# Interface mutations in a minibinder designed against RatA

The target is the ribosome association toxin RatA from Pseudomonadota.

Target sequence: MASKIRRYADVPYSREQMFNLVNDVDAYPQFLPGCRSASARPRGEHEVEGTIELAKGALHKSFTTRNTLKRPESIDMRLVSGPFRRLHGTWSFTEVEGGKTRIALELEFEFANRLMAFAIGPVFTQIANSLVDAFVQRAREVHGDG

Starting binder sequence: NHFERERAHIFYLLREAKALTRELQGMARRQIRETGSEEGQRTLRILQNLMRILDGIEQFMIDNPDAREEAPIEVDALEWLAIEADILKTLMQ

Modelled complex:
């Protein structure tokens, strides 16, 4: 069964600032809970392959996405490896009223089987819903209150 | 042997997953008490259903001591669950 997540926030930072924050995969361990390591490998001028390692004690899992960049408007993410049959995400950064930027995540995914959907689906969905908030908070830490 | 170690690992992961699920249920109940959250109520129902599934898997493993077919899939899913539940716990705090 496929699932969809749509979340957004309006922030007082530029599209370029927010794009750079989300695209700085190497920085993810500094602020994303559970992220032990993260790296990005350029795959051309507009493509990056990002790998993220999540950990709890001795347990660790990694997933990799291929990210297509349309600076400063969007990052399109497609799964290379992970616990999903498919995963497709899009970060978008659009100008909105008051000189603000709307940072938005649209995520579509289907788990590899019913056990994964039932065991990890509700927890993953909660985490994914919080990702926009995590980047908004990181933006405040990096760029200040406005 | 190899099969017995995998089986023991599944029981360990089930114990961990159930403990984390119970902890998350408690956090959701607190949110409901403090804010009347509809999202918390939905989360609690999902976690209750997850607990029933984990109990079912555990009972199946007990009843079928030489079953091998699902072990690799169950281990991977339960390992992901343990990591993701810990992340969620951090985010809910």
């Amino acid at each position: 069964m496929a699932s969809k997540i749509r979340r957004y926030a309006d922030v007082p930072y530029s599209r370029e600032q927010m794009f750079n924050l989300v695209n700085d995969v190497d920085a993810y361990p500094q602020f994303l809970p559970g992220c032990r390591s993260a790296s990005a490998r350029p795959r051309g001028e507009h493509e990056v392959e990002g790998t993220i390692e999540l950990a709890k004690g001795a347990l660790h899992k990694s997933f990799t996405t291929r990210n297509t960049l349309k600076r400063p408007e969007s990052i399109d993410m497609r799964l290379v490896s992970g616990p999903f049959r498919r995963l497709h995400g899009t970060w978008s950064f659009t100008e909105v009223e008051g000189g603000k930027t709307r940072i938005a995540l649209e995520l579509e995914f289907e788990f590899a089987n019913r056990l994964m959907a039932f065991a990890i689906g509700p927890v993953f969905t909660q985490i994914a819903n919080s990702l926009v908030d995590a980047f908004v908070q990181r933006a405040r830490e990096v760029h200040g209150d406005g | 042997n190899h099969f017995e170690r995998e089986r023991a690992h599944i029981f360990y992961l089930l114990r961990e997953a159930k403990a984390l699920t119970r902890e998350l249920q408690g956090m959701a109940r607190r949110q409901i008490r403090e804010t009347g959250s509809e999202e918390g109520q939905r989360t609690l129902r999902i976690l209750q259903n997850l607990m029933r599934i984990l109990d079912g898997i555990e009972q199946f493993m007990i009843d079928n001591p030489d079953a091998r077919e699902e072990a690799p899939i169950e281990v991977d899913a339960l390992e992901w669950l343990a990591i993701e539940a810990d992340i969620l716990k951090t985010l809910m705090q």

All structures and binding outcomes here are computed predictions, not experimental measurements.

## Round 1: I83F+D86N+L91K

In binder helix 3, I83 lies against target L54, A55, L59, H60 and K61, D86 touches target K56, and L91 meets target P33 and I127. When I83F+D86N+L91K is modeled, the complex is greatly destabilized, and the starting design remains the incumbent. The variant cannot be placed reliably on the target, and the loss cannot be assigned to any one mutation.

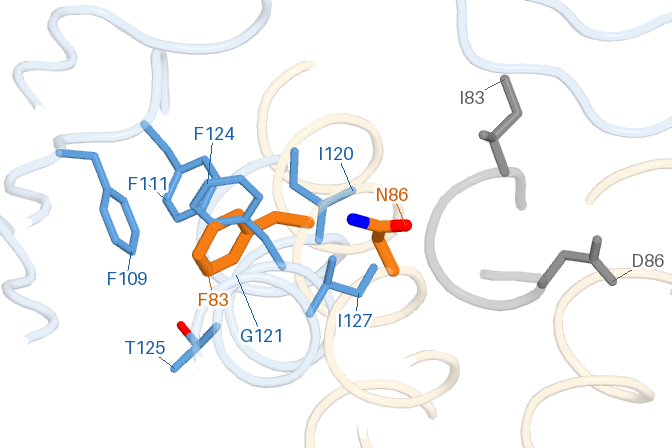
I83F and D86N overlaid on the incumbent's pose, with old side chains in gray, new ones in orange, and target residues including F111, I120 and F124 in blue. Only one of the repeated predictions is pictured each time, with dashes for its possible hydrogen bonds; the discussion ignores those that don't recur across predictions.

## Round 2: A77I

Binder A77, in helix 3, touches target L115 and M116. The A77I variant is predicted to engage the target far less strongly than the incumbent does, and is dropped. No dependable binding geometry emerges. The branched side chain may be hard to accommodate among this design's other interface residues.

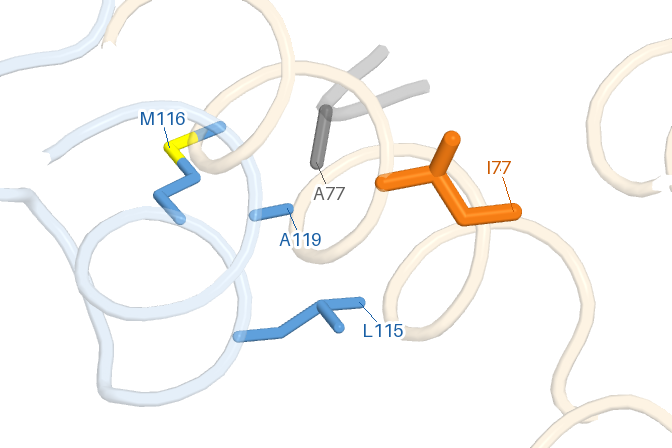
A77I overlaid on the incumbent's pose, with target L115, M116 and A119.

## Round 3: A77V+W80M+E84F

Along binder helix 3, A77 contacts target L115 and M116, W80 contacts target K61, S62 and P83, and E84 contacts target F124 and I127. For A77V+W80M+E84F, binding is expected to be much weaker than the incumbent's, so the set is not kept. Its position on the target is uncertain, leaving the three effects unresolved.

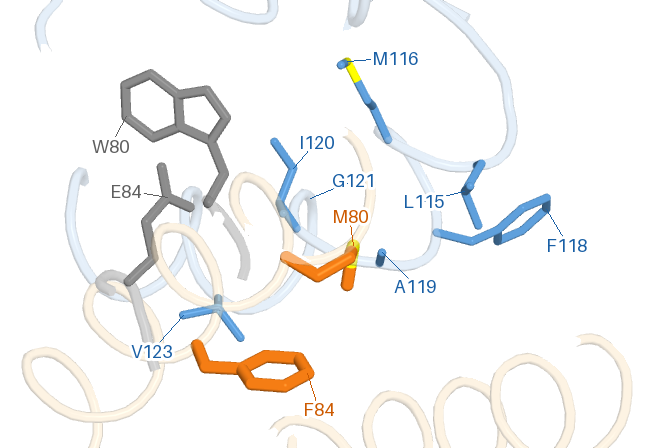
W80M and E84F overlaid on the incumbent's pose, with target residues including M116, I120 and V123.

## Round 4: E79D

Binder E79, in helix 3, rests against target L59 and K61 and forms a salt bridge with the lysine. Predicted binding of the E79D variant is far weaker than that of the incumbent, which stays. Aspartate keeps the charge on a shorter side chain, but without a trustworthy model of the complex, contacts cannot explain the drop.

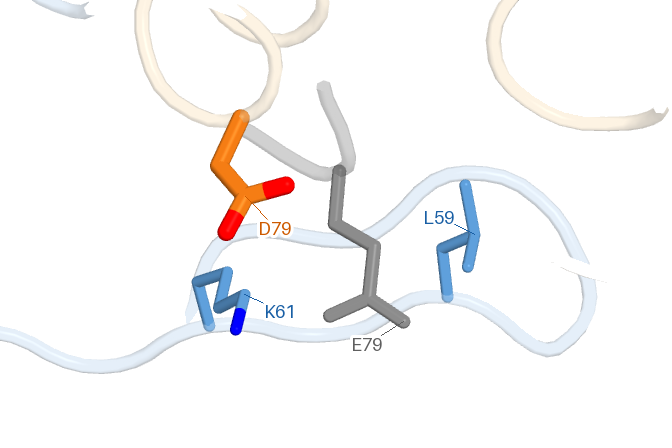
E79D overlaid on the incumbent's pose, with target L59 and K61.

## Round 5: E84F

Binder E84 holds a charged side chain against the nonpolar target residues F124 and I127. When E84F is modeled alone, the complex is stabilized, and the variant becomes the incumbent. F84 keeps both contacts and adds target I120, while binder I83 loses target A55. The gain probably comes from covering a hydrophobic patch without the cost of stripping water from a carboxylate. In round 3, the accompanying mutations evidently mask this benefit.

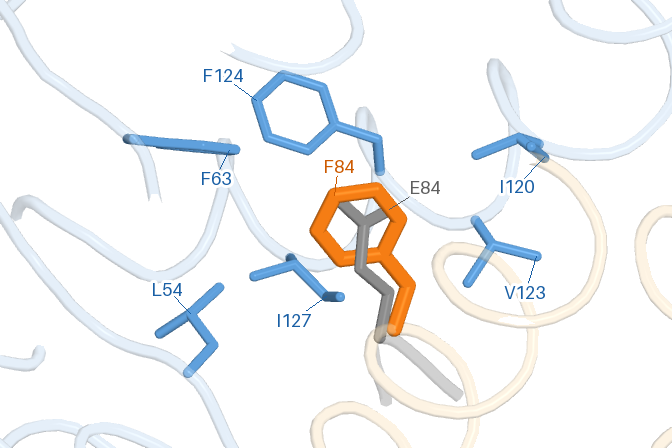
E84F with target residues including I120, F124 and I127.

## Round 6: E79N

In the new incumbent, binder E79 still touches target L59 and pairs with target K61. The E79N variant is predicted to engage the target about as strongly as the incumbent does, and is not adopted. N79 retains only the L59 contact, while binder I46 gains target Q126 and binder F84 gains target F111. The salt bridge appears dispensable here, so its loss alone is a doubtful explanation for round 4, although that variant also lacks F84.

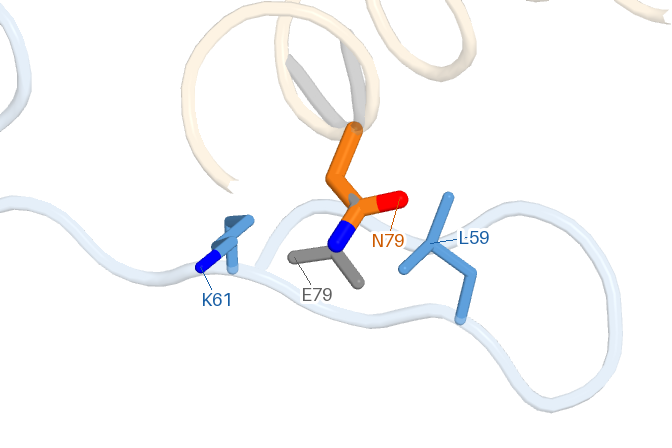
E79N with target L59 and K61.

## Round 7: L50W

Binder L50, in helix 2, sits against target A119. For L50W, binding is expected to be weaker than the incumbent's, and leucine stays. W50 keeps the A119 contact, hydrogen-bonds to that residue's backbone and reaches target V123. Binder E39 also gains a hydrogen bond to target Q126, and binder W80 meets target M116. These additions do not explain the decline, though the bulky indole may strain the fit between helices.

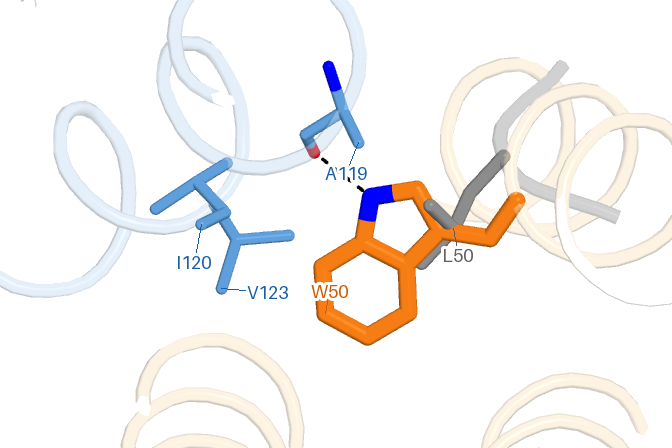
L50W with target A119, I120 and V123.

## Round 8: L91F

Near the end of helix 3, binder L91 touches target P33, I127 and S130. Computed binding of the L91F variant is on par with that of the incumbent, which is retained. F91 keeps these partners and adds target A134, suggesting that there is room for a ring but that leucine already supplies the useful packing.

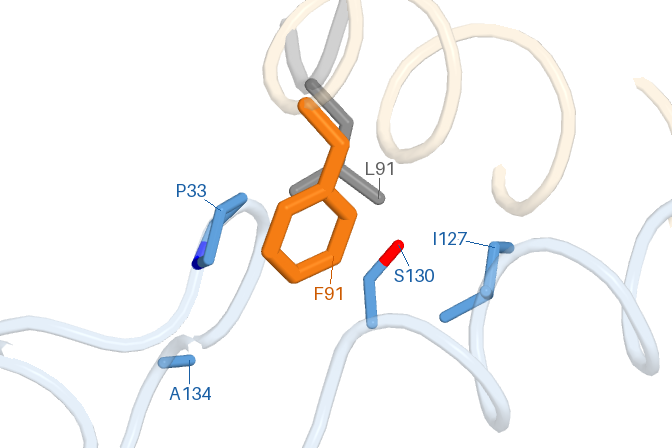
L91F with target P33, I127, S130 and A134.

## Round 9: I83Q+D86F+L91R

Binder I83 covers target strand residues L54, L59, H60 and K61, D86 adjoins target K56, and L91 contacts target P33, I127 and S130. When I83Q+D86F+L91R is modeled, the complex is severely destabilized, and the set is discarded. No reliable bound arrangement is found. As in round 1, a positive charge replaces L91, and here I83 also turns polar. Lost hydrophobic packing is a plausible cause, but no mutation is isolated.

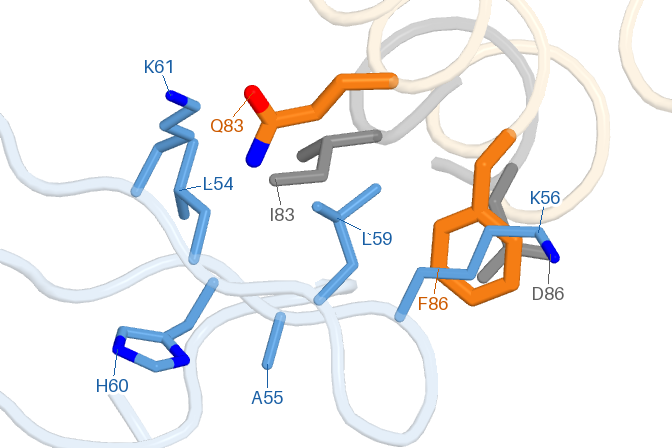
I83Q and D86F overlaid on the incumbent's pose, with target residues including L54, K56 and L59.

## Round 10: L88M

Binder L88, in helix 3, lies against target V123 and Q126. The L88M variant is predicted to engage the target about as strongly as the incumbent does, and is not carried forward. M88 touches the same residues, so a flexible nonpolar side chain of similar size seems to serve equally well.

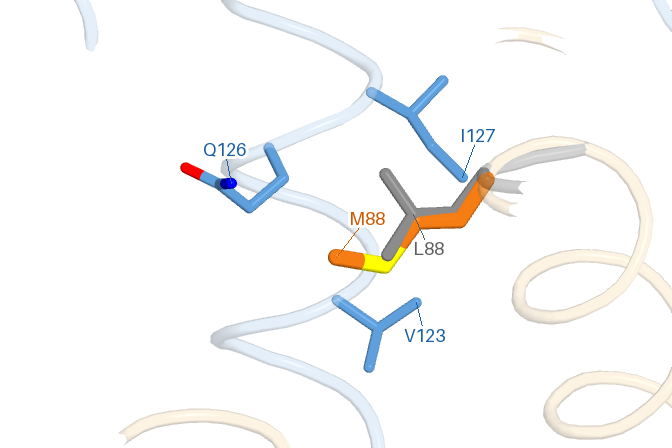
L88M with target V123, Q126 and I127.

## Round 11: L20F

Binder L20 reaches from helix 1 to target K56. For L20F, binding is expected to be far weaker than the incumbent's, and leucine is kept. F20 still touches K56, so the contacts do not account for the loss. The larger ring might disturb packing among the binder's own helices.

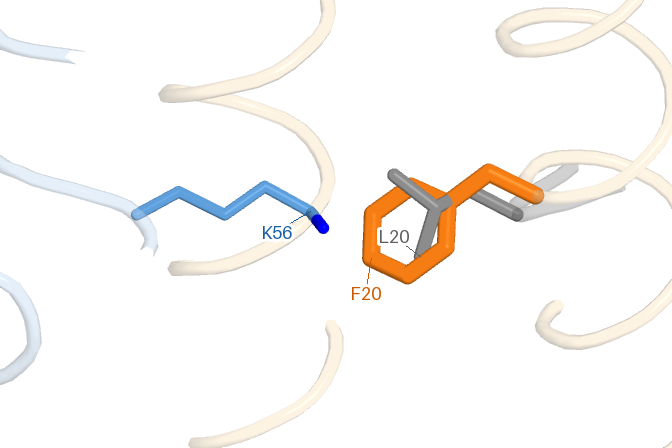
L20F with target K56.

## Round 12: T43I

Binder T43, in helix 2, hydrogen-bonds to target Q126. Predicted binding of the T43I variant is stronger than that of the incumbent, which it replaces, carrying E84F along. I43 now rests against Q126, and binder E39 forms a hydrogen bond to that glutamine. The likely advantage is added nonpolar packing while the target's amide keeps a polar partner.

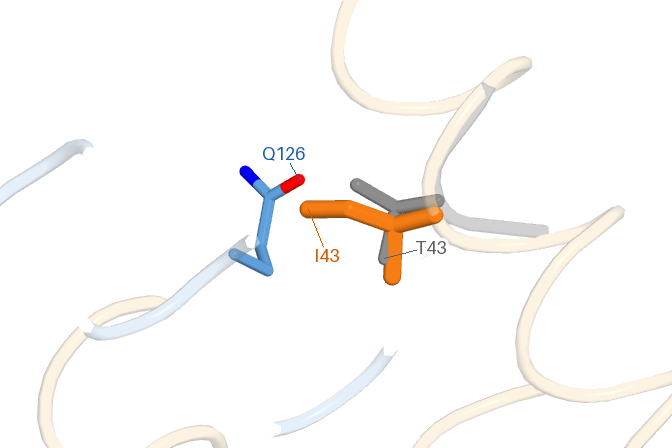
T43I with target Q126.

## Round 13: E74I+A82L+A85L

In binder helix 3, E74 has no persistent target contact, A82 grazes target K56 and L59, and A85 only just reaches target V123. When E74I+A82L+A85L is modeled, the complex is stabilized, and all three mutations enter the incumbent.

L82 now sits firmly against target K56 and L59, and L85 against target V123, while I74 merely brushes target L115. Nearby, binder D76 gains target M116, A77 shifts from target M116 to L115, I73 loses target L115, and W80 loses target S62. The leucines plausibly fill gaps left by the alanines, but none of the three mutations can be credited individually.

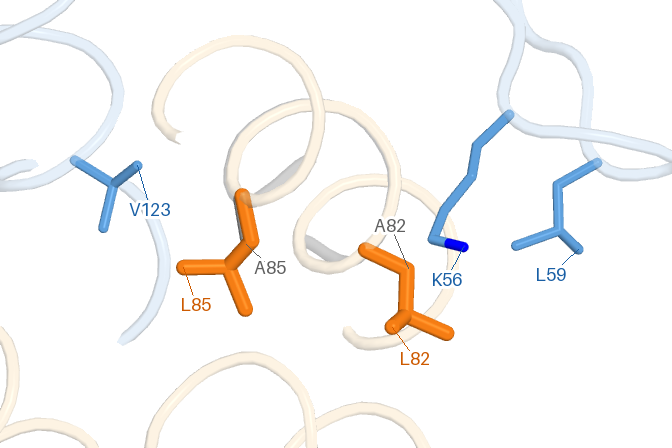
A82L and A85L with target K56, L59 and V123.

## Round 14: R52E+A77V+F84M

Binder R52, in helix 2, makes no lasting target contact, while A77 touches target L115 and F84 covers target I120, F124 and I127. The R52E+A77V+F84M variant is predicted to engage the target about as strongly as the incumbent does, and is set aside.

E52 stays off the interface. V77 and binder W80 both gain target M116 and I120, whereas M84 keeps target F124 and I127 but loses I120. Extra packing around valine may offset the loss of the ring, or each change may simply matter little.

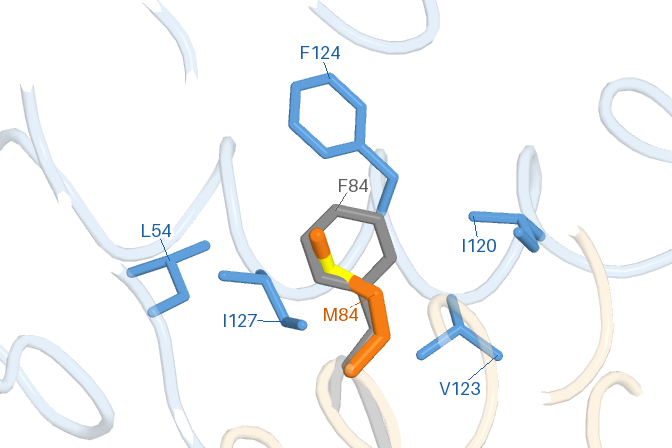
F84M with target residues including I120, F124 and I127.

## Round 15: A77I+W80F+L82F

Binder A77 contacts target L115, W80 contacts target K61 and P83, and L82 contacts target K56 and L59. For A77I+W80F+L82F, binding is expected to be on par with the incumbent's, so nothing is carried forward.

All three positions keep their partners, with I77 adding target M116 and I120, and F80 adding target F63 and I120. Binder F84 also gains target F63, D86 forms a salt bridge with target K56, and L88 loses target V123. The contrast with round 2 suggests that tolerance of I77 depends on its surroundings, perhaps the smaller residue at binder position 80 or the mutations adopted since.

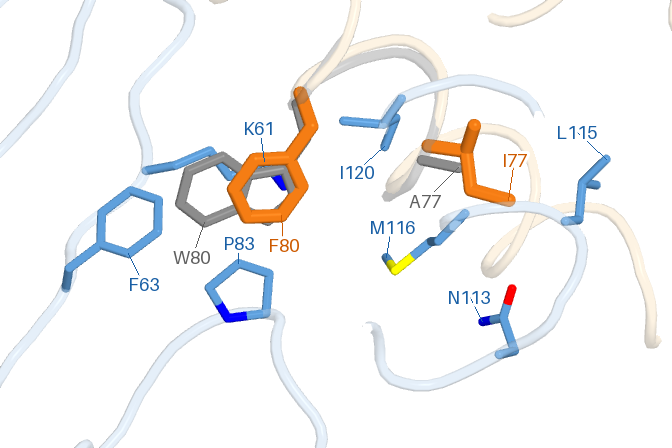
W80F and A77I with target residues including K61, F63, M116 and I120.

## Round 16: D76I

Binder D76, in helix 3, forms a salt bridge with target K61 and touches target M116. Computed binding of the D76I variant is comparable to that of the incumbent, which stands. I76 keeps the M116 contact and gives up the salt bridge. That ion pair may contribute little, possibly because binder E79 can also pair with the lysine.

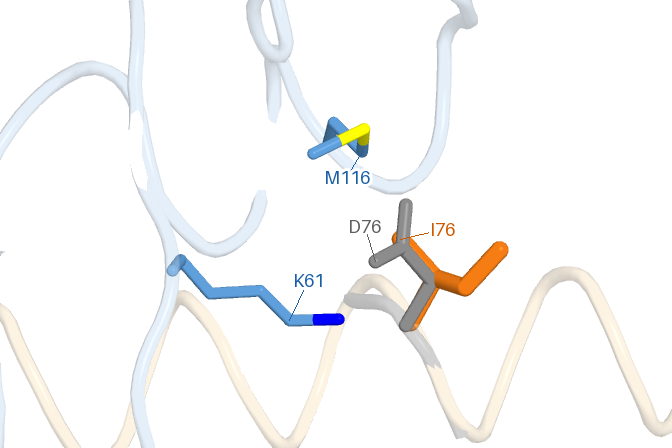
D76I with target K61 and M116.

## Round 17: A67E+A77V+K89R

Binder A67, in a loop, and K89, in helix 3, lack consistent target contacts, while A77 touches target L115. When A67E+A77V+K89R is modeled, the stability of the complex is essentially unaffected, and the incumbent is kept.

E67 remains out of contact, and V77 again adds target M116 and I120. R89 brings its positive charge close to target K56, and binder L82 loses contact with that lysine. Better packing and charge repulsion may cancel, although their effects are not separated.

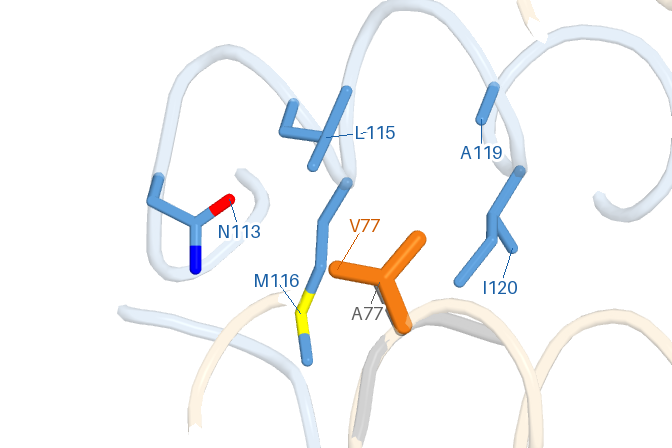
A77V with target residues including L115, M116 and I120.

## Best design and the preferences of RatA

The best design is the round 13 variant, which carries T43I+E74I+A82L+E84F+A85L and is predicted to bind far more strongly than the starting design.

Final binder sequence: NHFERERAHIFYLLREAKALTRELQGMARRQIRETGSEEGQRILRILQNLMRILDGIEQFMIDNPDAREEAPIIVDALEWLLIFLDILKTLMQ

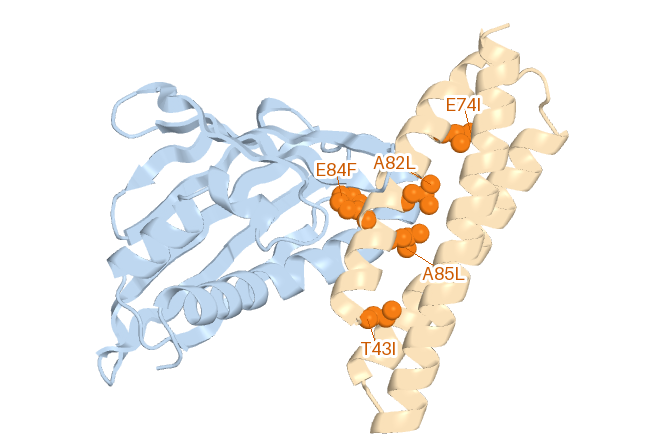
The final complex, with the target in pale blue, the binder in pale orange and side chains that differ from the start as orange spheres.

The predictions favor a largely hydrophobic face built from binder helices 2 and 3. In helix 2, I43, I46, L50, I53 and I57 follow the target's helical surface from Q126 to L115. In helix 3, L81, F84, L85 and L88 cover target I120, V123, F124 and I127. Binder W80, L82 and I83 meet the target strands between L54 and K61, and binder I87, T90 and L91 gather around target P33.

The clearest preferences, each supported by a single mutation, are phenylalanine over glutamate at binder position 84 and isoleucine over threonine at 43, with binder E39 supplying a hydrogen bond to target Q126. Leucines at 82 and 85 and isoleucine at 74 are favored as a group. Methionine at 88 and phenylalanine at 91 are tolerated without benefit, and either salt bridge to target K61 can be given up, through D76I or E79N, with little predicted change.

The predictions argue against enlarging binder L20 or L50 to the aromatic residues tried, against aspartate at 79, and against jointly replacing I83 and D86 while putting a positive charge at 91. Alanine is the safest choice at binder position 77, since larger residues there are tolerated only in some combinations. Overall, the models favor nonpolar side chains sized to fit the target's nonpolar surfaces, and added contacts alone do not ensure stronger predicted binding.